Editing a nanobody against chicken RecQ-mediated genome instability protein 2

The nanobody covers a patch of strands and adjoining loops on chicken RecQ-mediated genome instability protein 2. Methionine, isoleucine and proline side chains make part of this surface hydrophobic, while arginine and lysine add positive charge. All structures and binding effects described here are computed, and however reasonable they look, none has been measured.

Target: MAGEAASPPLKVLAAQLRAAGRGAGGTWRLSRTETGRAPLCLRAVWMQGTVLQVERGGGGSARLRDGSGHFTVLGVEDVPRGRPCLSAGKYVMVMGMVRACSPEPVLRAIKMTDLSENPVHEEMWGLEVEELHRVIP

Starting nanobody: QVQLVESGGGLVQPGGSLRLSCAASGFSISDYFMTWVRQAPGKGPEWIADISYNGRAERDDSTKGRFTISRDNAKNTLYLQMTSLKPEDTALYYCTAIEVGSPGPGDSKFYRGPGTQVTVSS

In silico complex, binder last:
């Protein structure tokens, strides 16, 4: 795809990533065969979750949970505003590159934001993911 | 006009080296997460390496000793140094840029270049 801008990263839940299949060329894809639609390519994604555990050093990492499962985010110290997110109990949004999908999803962090101050984010996330997947052709 | 333009590809013998460049215009890469991706005919895209805005790089393990990603924010350019090239490295190589400097979730700028062909053949 050529041009100055491209489509934004997909919103996904941990369980969706964990179920992703490995496609030709080593990419991850989310199947939509139940609706007869083409699979979604999973490279950069948006995820939200509660921080459960944090490890510092080597770029840092955090293990998170959304309503569907757990995932790990690497390189959390190497992104803007990542350090304020590095506290158990924080609810955060992460843009990341998918590194692994099973047995637990792993992302390399691109962007992180602390969403803890407004609980509506957590309440709405599953619906936002569902709506996005429904409207993508 | 926002662009990423790759260069430095070409035909090279097995064992050879190339340095790919990805020059950005219309925006500064200093606030961007940059990646190199390749795509061989009939295959899906394959992540090669990425580098955060602060310079921390990661590479795919299978190419780790042979390919090195770097950035030069002053020249607004991303690089991929490739050595010990193999026929299996033949692919279209392109860079991507994902904006990280803006606050707020959900707003992202994502750019992709048209790529530069690397062909490794006797």
């Amino acid at each position: 795809m050529a041009g100055e801008a491209a489509s934004p990263p997909l919103k996904v839940l941990a369980a969706q990533l964990r179920a992703a299949g490995r496609g030709a060329g080593g990419t991850w894809r989310l199947s939509r065969t139940e609706t007869g639609r083409a699979p979604l390519c999973l490279r950069a994604v948006w995820m939200q979750g509660t921080v459960l555990q944090v490890e510092r050093g080597g770029g840092g990492s955090a293990r998170l949970r959304d309503g569907s499962g757990h995932f790990t985010v690497l390189g959390v110290e190497d992104v803007p505003r990542g350090r304020p997110c590095l506290s158990a109990g924080k609810y955060v949004m992460v843009m990341g590159m998918v590194r692994a999908c099973s047995p637990e999803p792993v992302l390399r962090a691109i962007k992180m934001t602390d969403l803890s101050e407004n609980p509506v984010h957590e309440e709405m996330w599953g619906l936002e993911v569902e709506e996005l997947h429904r409207v993508i052709p | 006009q926002v662009q990423l333009v790759e260069s430095g590809g070409g035909l090279v013998q097995p064992g050879g080296s190339l340095r790919l460049s990805c020059a950005a215009s219309g925006f500064s890469i200093s606030d961007y997460f940059m990646t190199w991706v390749r795509q061989a005919p009939g295959k899906g895209p394959e992540w090669i390496a990425d580098i955060s805005y602060n310079g921390r790089a990661e590479r795919d393990d299978s190419t780790k000793g042979r390919f090195t990603i770097s950035r030069d924010n002053a020249k607004n350019t991303l690089y991929l140094q490739m050595t010990s090239l193999k026929p299996e490295d033949t692919a279209l190589y392109y860079c991507t840029a994902i904006e990280v400097g803006s606050p707020g979730p959900g707003d992202s700028k994502f750019y992709r270049g048209p790529g530069t062909q690397v062909t490794v053949s006797s």

Numbering runs sequentially along each chain, without an antibody scheme. Every edit is in the binder, and each mutant is built on and compared with the reference, the best design so far.

1. G101F replaces a CDR3 glycine that only grazes target R81. Predicted affinity rises, and the mutant becomes the reference. F101 rests against target P80, and binder W47 gains a backbone hydrogen bond with target G25. Covering the proline with a hydrophobic side chain probably supplies the benefit.

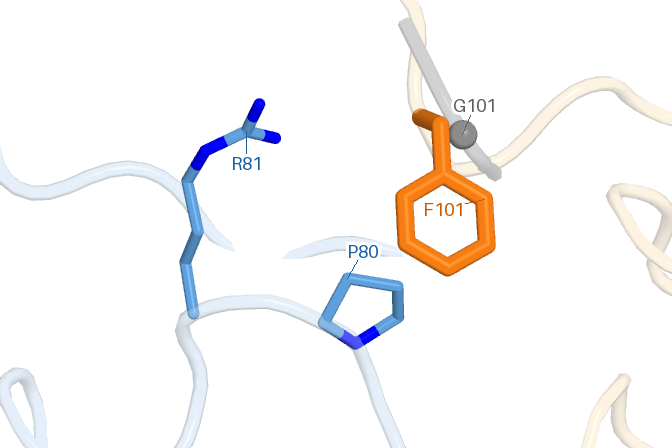
G101F beside target P80 and R81, with the old side chain in gray, the new one in orange and target residues in blue. These views use one predicted model apiece and draw its polar contacts as dashes; the text follows the consensus of the predictions, so the two can differ.

2. R56K+F110V alters a CDR2 arginine salt-bridged to target D78 and a CDR3 phenylalanine lying against target S7 and P8. Predicted affinity hardly moves, so the reference stays. K56 keeps the salt bridge, as its charge would suggest. V110 meets target A6 and P9 and forms a backbone hydrogen bond with A6, possibly an even trade.

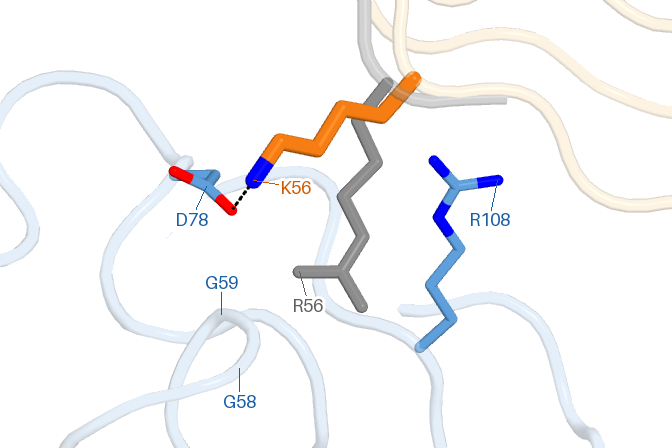
R56K with target G58, G59, D78 and R108.

3. E58Y+F110V pairs the same CDR3 edit with replacement of a CDR2 glutamate that forms salt bridges with target R99 and R108. By the model, this mutant is probably less likely to bind, and it is set aside. Y58 lies against the arginines, while V110 again bonds to target A6. The lost charge pairing is a plausible cause, though this mutant cannot separate the edits.

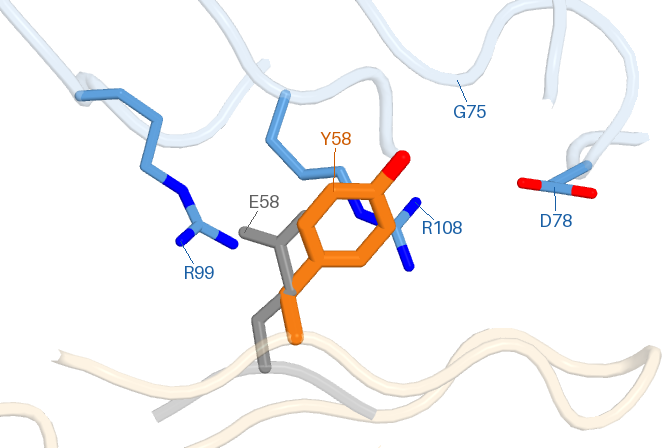
E58Y with target G75, D78, R99 and R108.

4. P105Y changes a CDR3 proline that sits on target M93 and L115. The edit is predicted to be harmless but offers no gain, and is not kept. Tyrosine holds those contacts and adds target T113, while binder W47 loses its bond with target G25. The site appears to have room for a larger ring without rewarding it.

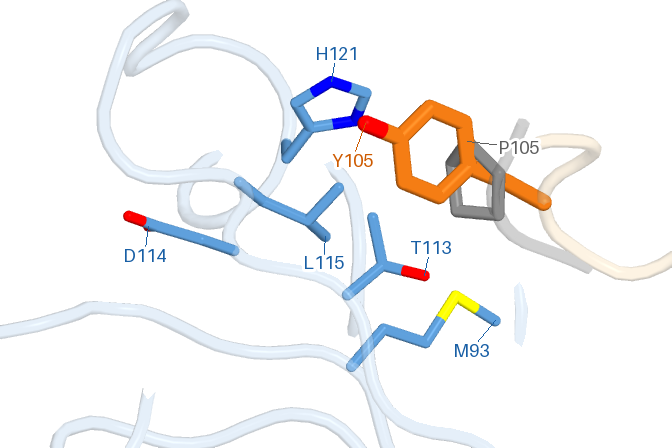
P105Y with target M93, T113, D114, L115 and H121.

5. F33V+R56N replaces a CDR1 phenylalanine touching target M97 and I110, along with the arginine paired with target D78. The mutant is predicted to bind more tightly, and both edits enter the reference. V33 keeps only target I110, and N56 has no lasting contact. Binder Y53 gains a hydrogen bond to the target D78 backbone, and binder D50 exchanges a salt bridge with target R99 for one with R43. Smaller side chains may let the binder settle differently, but neither edit can take the credit from this comparison.

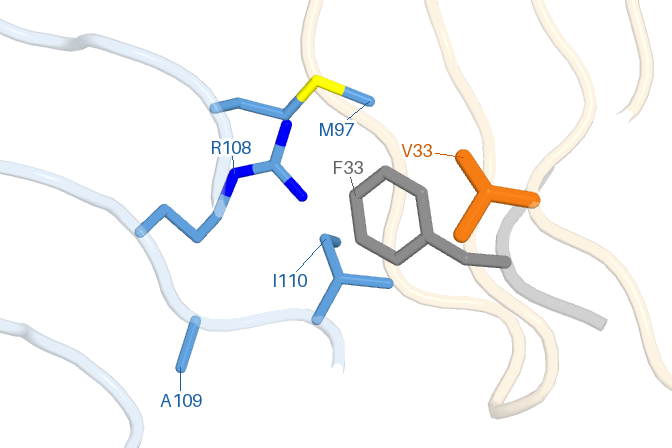
F33V with target M97, R108, A109 and I110.

6. E99W replaces a CDR3 glutamate that just brushes target M95. Predicted affinity falls slightly, so E99 stays. Tryptophan engages the methionine no better, and binder Y53 and N54 lose hydrogen bonds to the target D78 backbone. The bulk may nudge the binder out of position, despite new framework contacts.

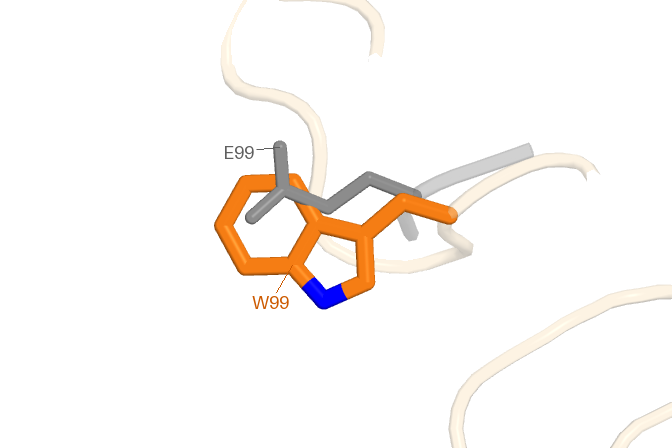
E99W, with no target residue near enough to be drawn.

7. I98V shortens a CDR3 isoleucine nestled against target P9 and M95. This is expected to hurt greatly, and the reference stands. Valine touches the same residues, although the salt bridge from binder D50 to target R43 disappears, as do hydrogen bonds from binder Q39 and Y53. The local contacts do not explain so large an effect, but isoleucine may fill the space more exactly.

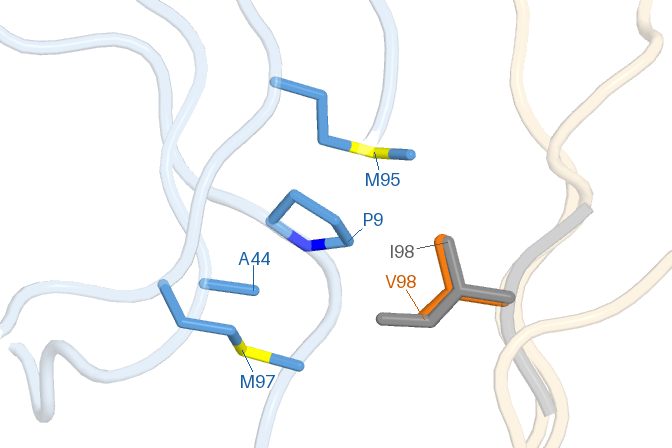
I98V with target P9, A44, M95 and M97.

8. T96F enlarges a threonine at the base of CDR3 that scarcely reaches target A6. The mutant is predicted to bind far more weakly and is dropped. F96 presses against that alanine, but binder Y94 loses its hydrogen bond to the alanine's backbone, and binder P45 and W47 lose contacts too. The ring probably displaces the neighboring framework.

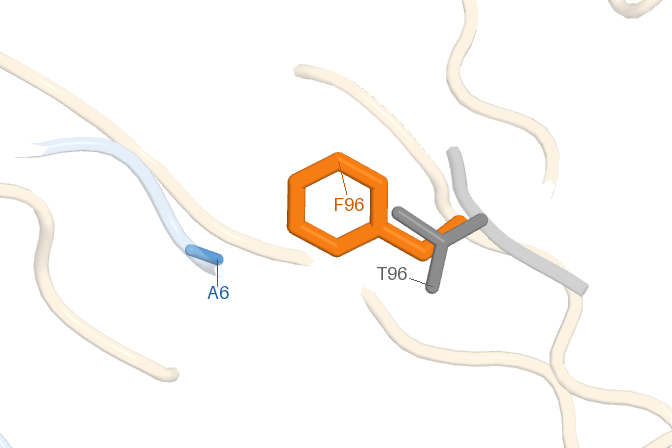
T96F with target A6.

9. S108W replaces a CDR3 serine in light contact with target W46, M95 and K111. The edit is predicted to be very harmful, so serine remains. Tryptophan lies against target P8 and W46, while binder Q39, P45 and E46 lose contacts with target E4, C41 and G25, respectively. New local packing seems to come at the expense of the wider fit.

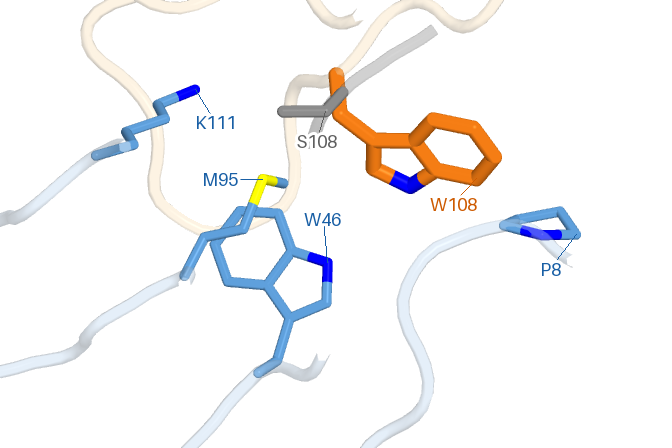
S108W with target P8, W46, M95 and K111.

10. E58Y, now alone, removes the glutamate paired with target R99 and R108. Predicted affinity falls steeply, and the reference is unchanged. The model cannot place this binder reliably, so no new contacts can be described. A neutral ring is presumably a poor substitute for a negative charge beside arginines.

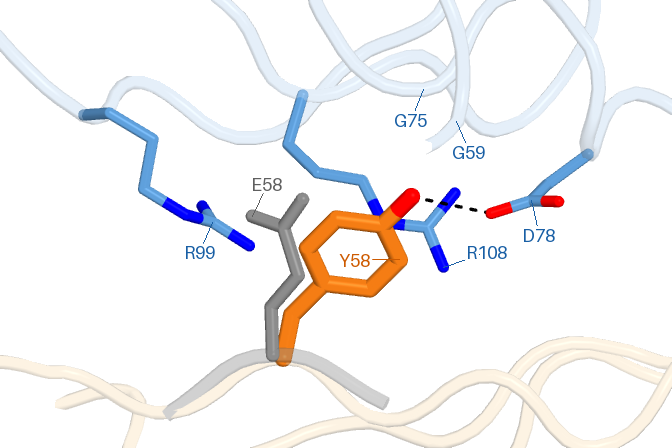
E58Y with target G59, G75, D78, R99 and R108, the old binder overlaid on the new pose.

11. V33F restores the original CDR1 residue in place of a valine touching target I110. The reversal is expected to hurt and is not kept. F33 regains target M97, but binder P45 leaves target C41, and binder D60 loses a hydrogen bond to target G26. This isolates a benefit of valine, perhaps because it lets the framework sit better. The contribution of R56N remains unknown.

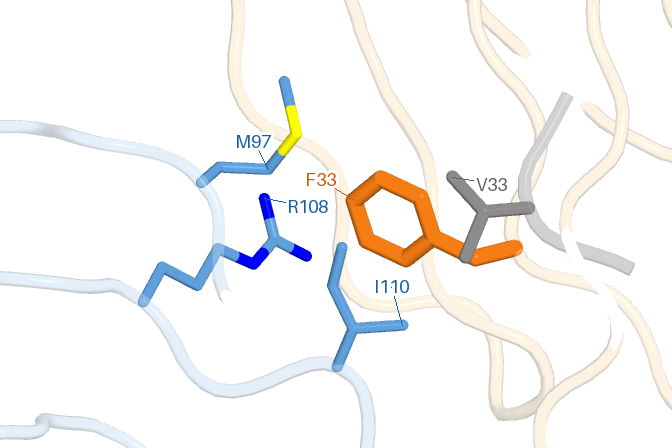
V33F with target M97, R108 and I110.

12. F101I exchanges the CDR3 ring resting on target P80 for a branched side chain. The edit is predicted to be helpful and joins the reference. I101 still covers the proline and, through its backbone, forms a hydrogen bond to target R81. Binder P103 now touches R81 too, and binder V100 meets target I110 and K111. A more compact hydrophobic residue probably lets the loop lie closer.

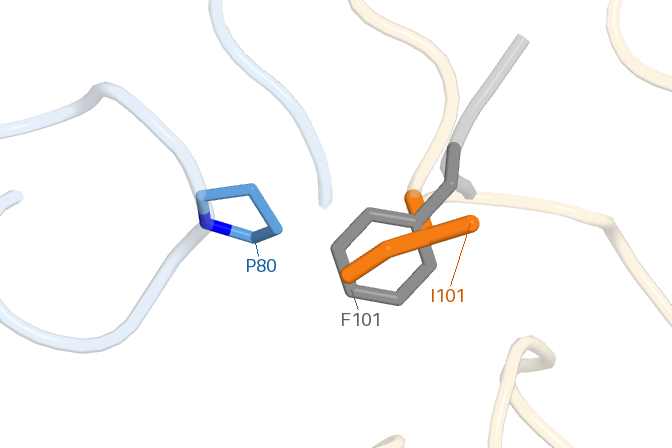
F101I with target P80.

13. N54K changes a CDR2 asparagine at the fringe of target D78. By the model, the mutant is about as likely to bind as the reference, which stays. Lysine only skims target E77 and D78 and forms no salt bridge, which may be why its complementary charge brings no gain.

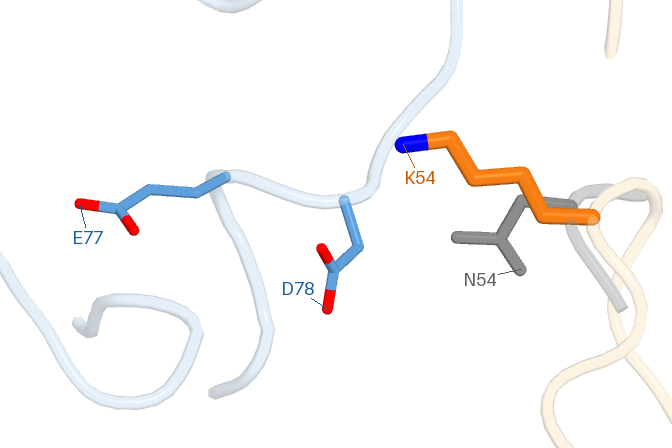
N54K with target E77 and D78.

14. E58Y is made on the reference carrying I101, where the glutamate pairs with target R99 and leans on target R108. The mutant is predicted to bind much more weakly and is discarded. Again no dependable placement emerges, suggesting that the improved CDR3 cannot make up for the missing charge.

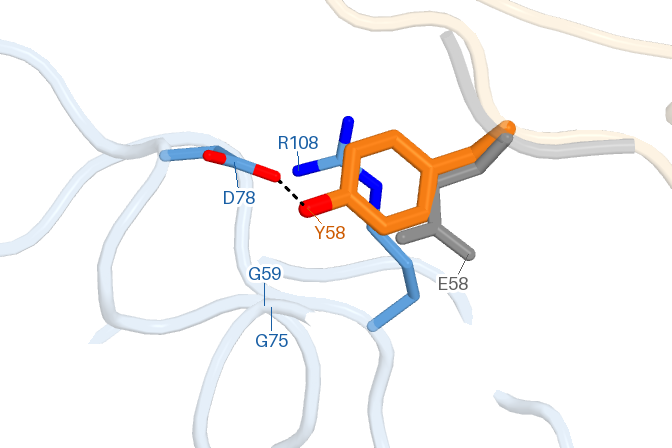
E58Y with target G59, G75, D78 and R108, the old binder overlaid on the new pose.

The best design overall carries F33V+R56N+G101I and is predicted to bind far more tightly than the start, with a confidently modelled interface.

Final nanobody: QVQLVESGGGLVQPGGSLRLSCAASGFSISDYVMTWVRQAPGKGPEWIADISYNGNAERDDSTKGRFTISRDNAKNTLYLQMTSLKPEDTALYYCTAIEVISPGPGDSKFYRGPGTQVTVSS

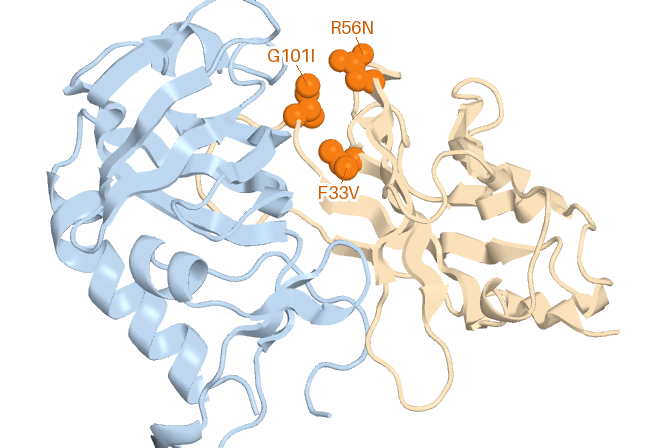
The final complex, with the target in pale blue, the binder in pale orange and side chains that differ from the start as orange spheres.

The predictions favor a binder whose CDR3 lays medium-sized hydrophobic side chains on this target: I98 on target P9 and M95, V100 on target I110 and K111, and I101 on target P80. Size matters, since isoleucine does better than valine at binder position 98 and better than phenylalanine or glycine at 101. Small residues nearby, binder S102, G104 and S108, form hydrogen bonds to target K111.

Outside CDR3, the predictions favor a compact valine at binder position 33, against target I110, and an acidic side chain at 58, facing target R99 and R108. Binder D50 and Y53 and framework residues such as P45, W47 and Y94 also line the interface, though no edit tests them. Binder positions 54, 56, 105 and 110 appear more tolerant. The edits to avoid are tyrosine at 58, a shorter side chain at 98, and bulky aromatics at 96, 108, 33 and, less seriously, 99. On this surface, added local packing is not expected to help when it costs contacts elsewhere.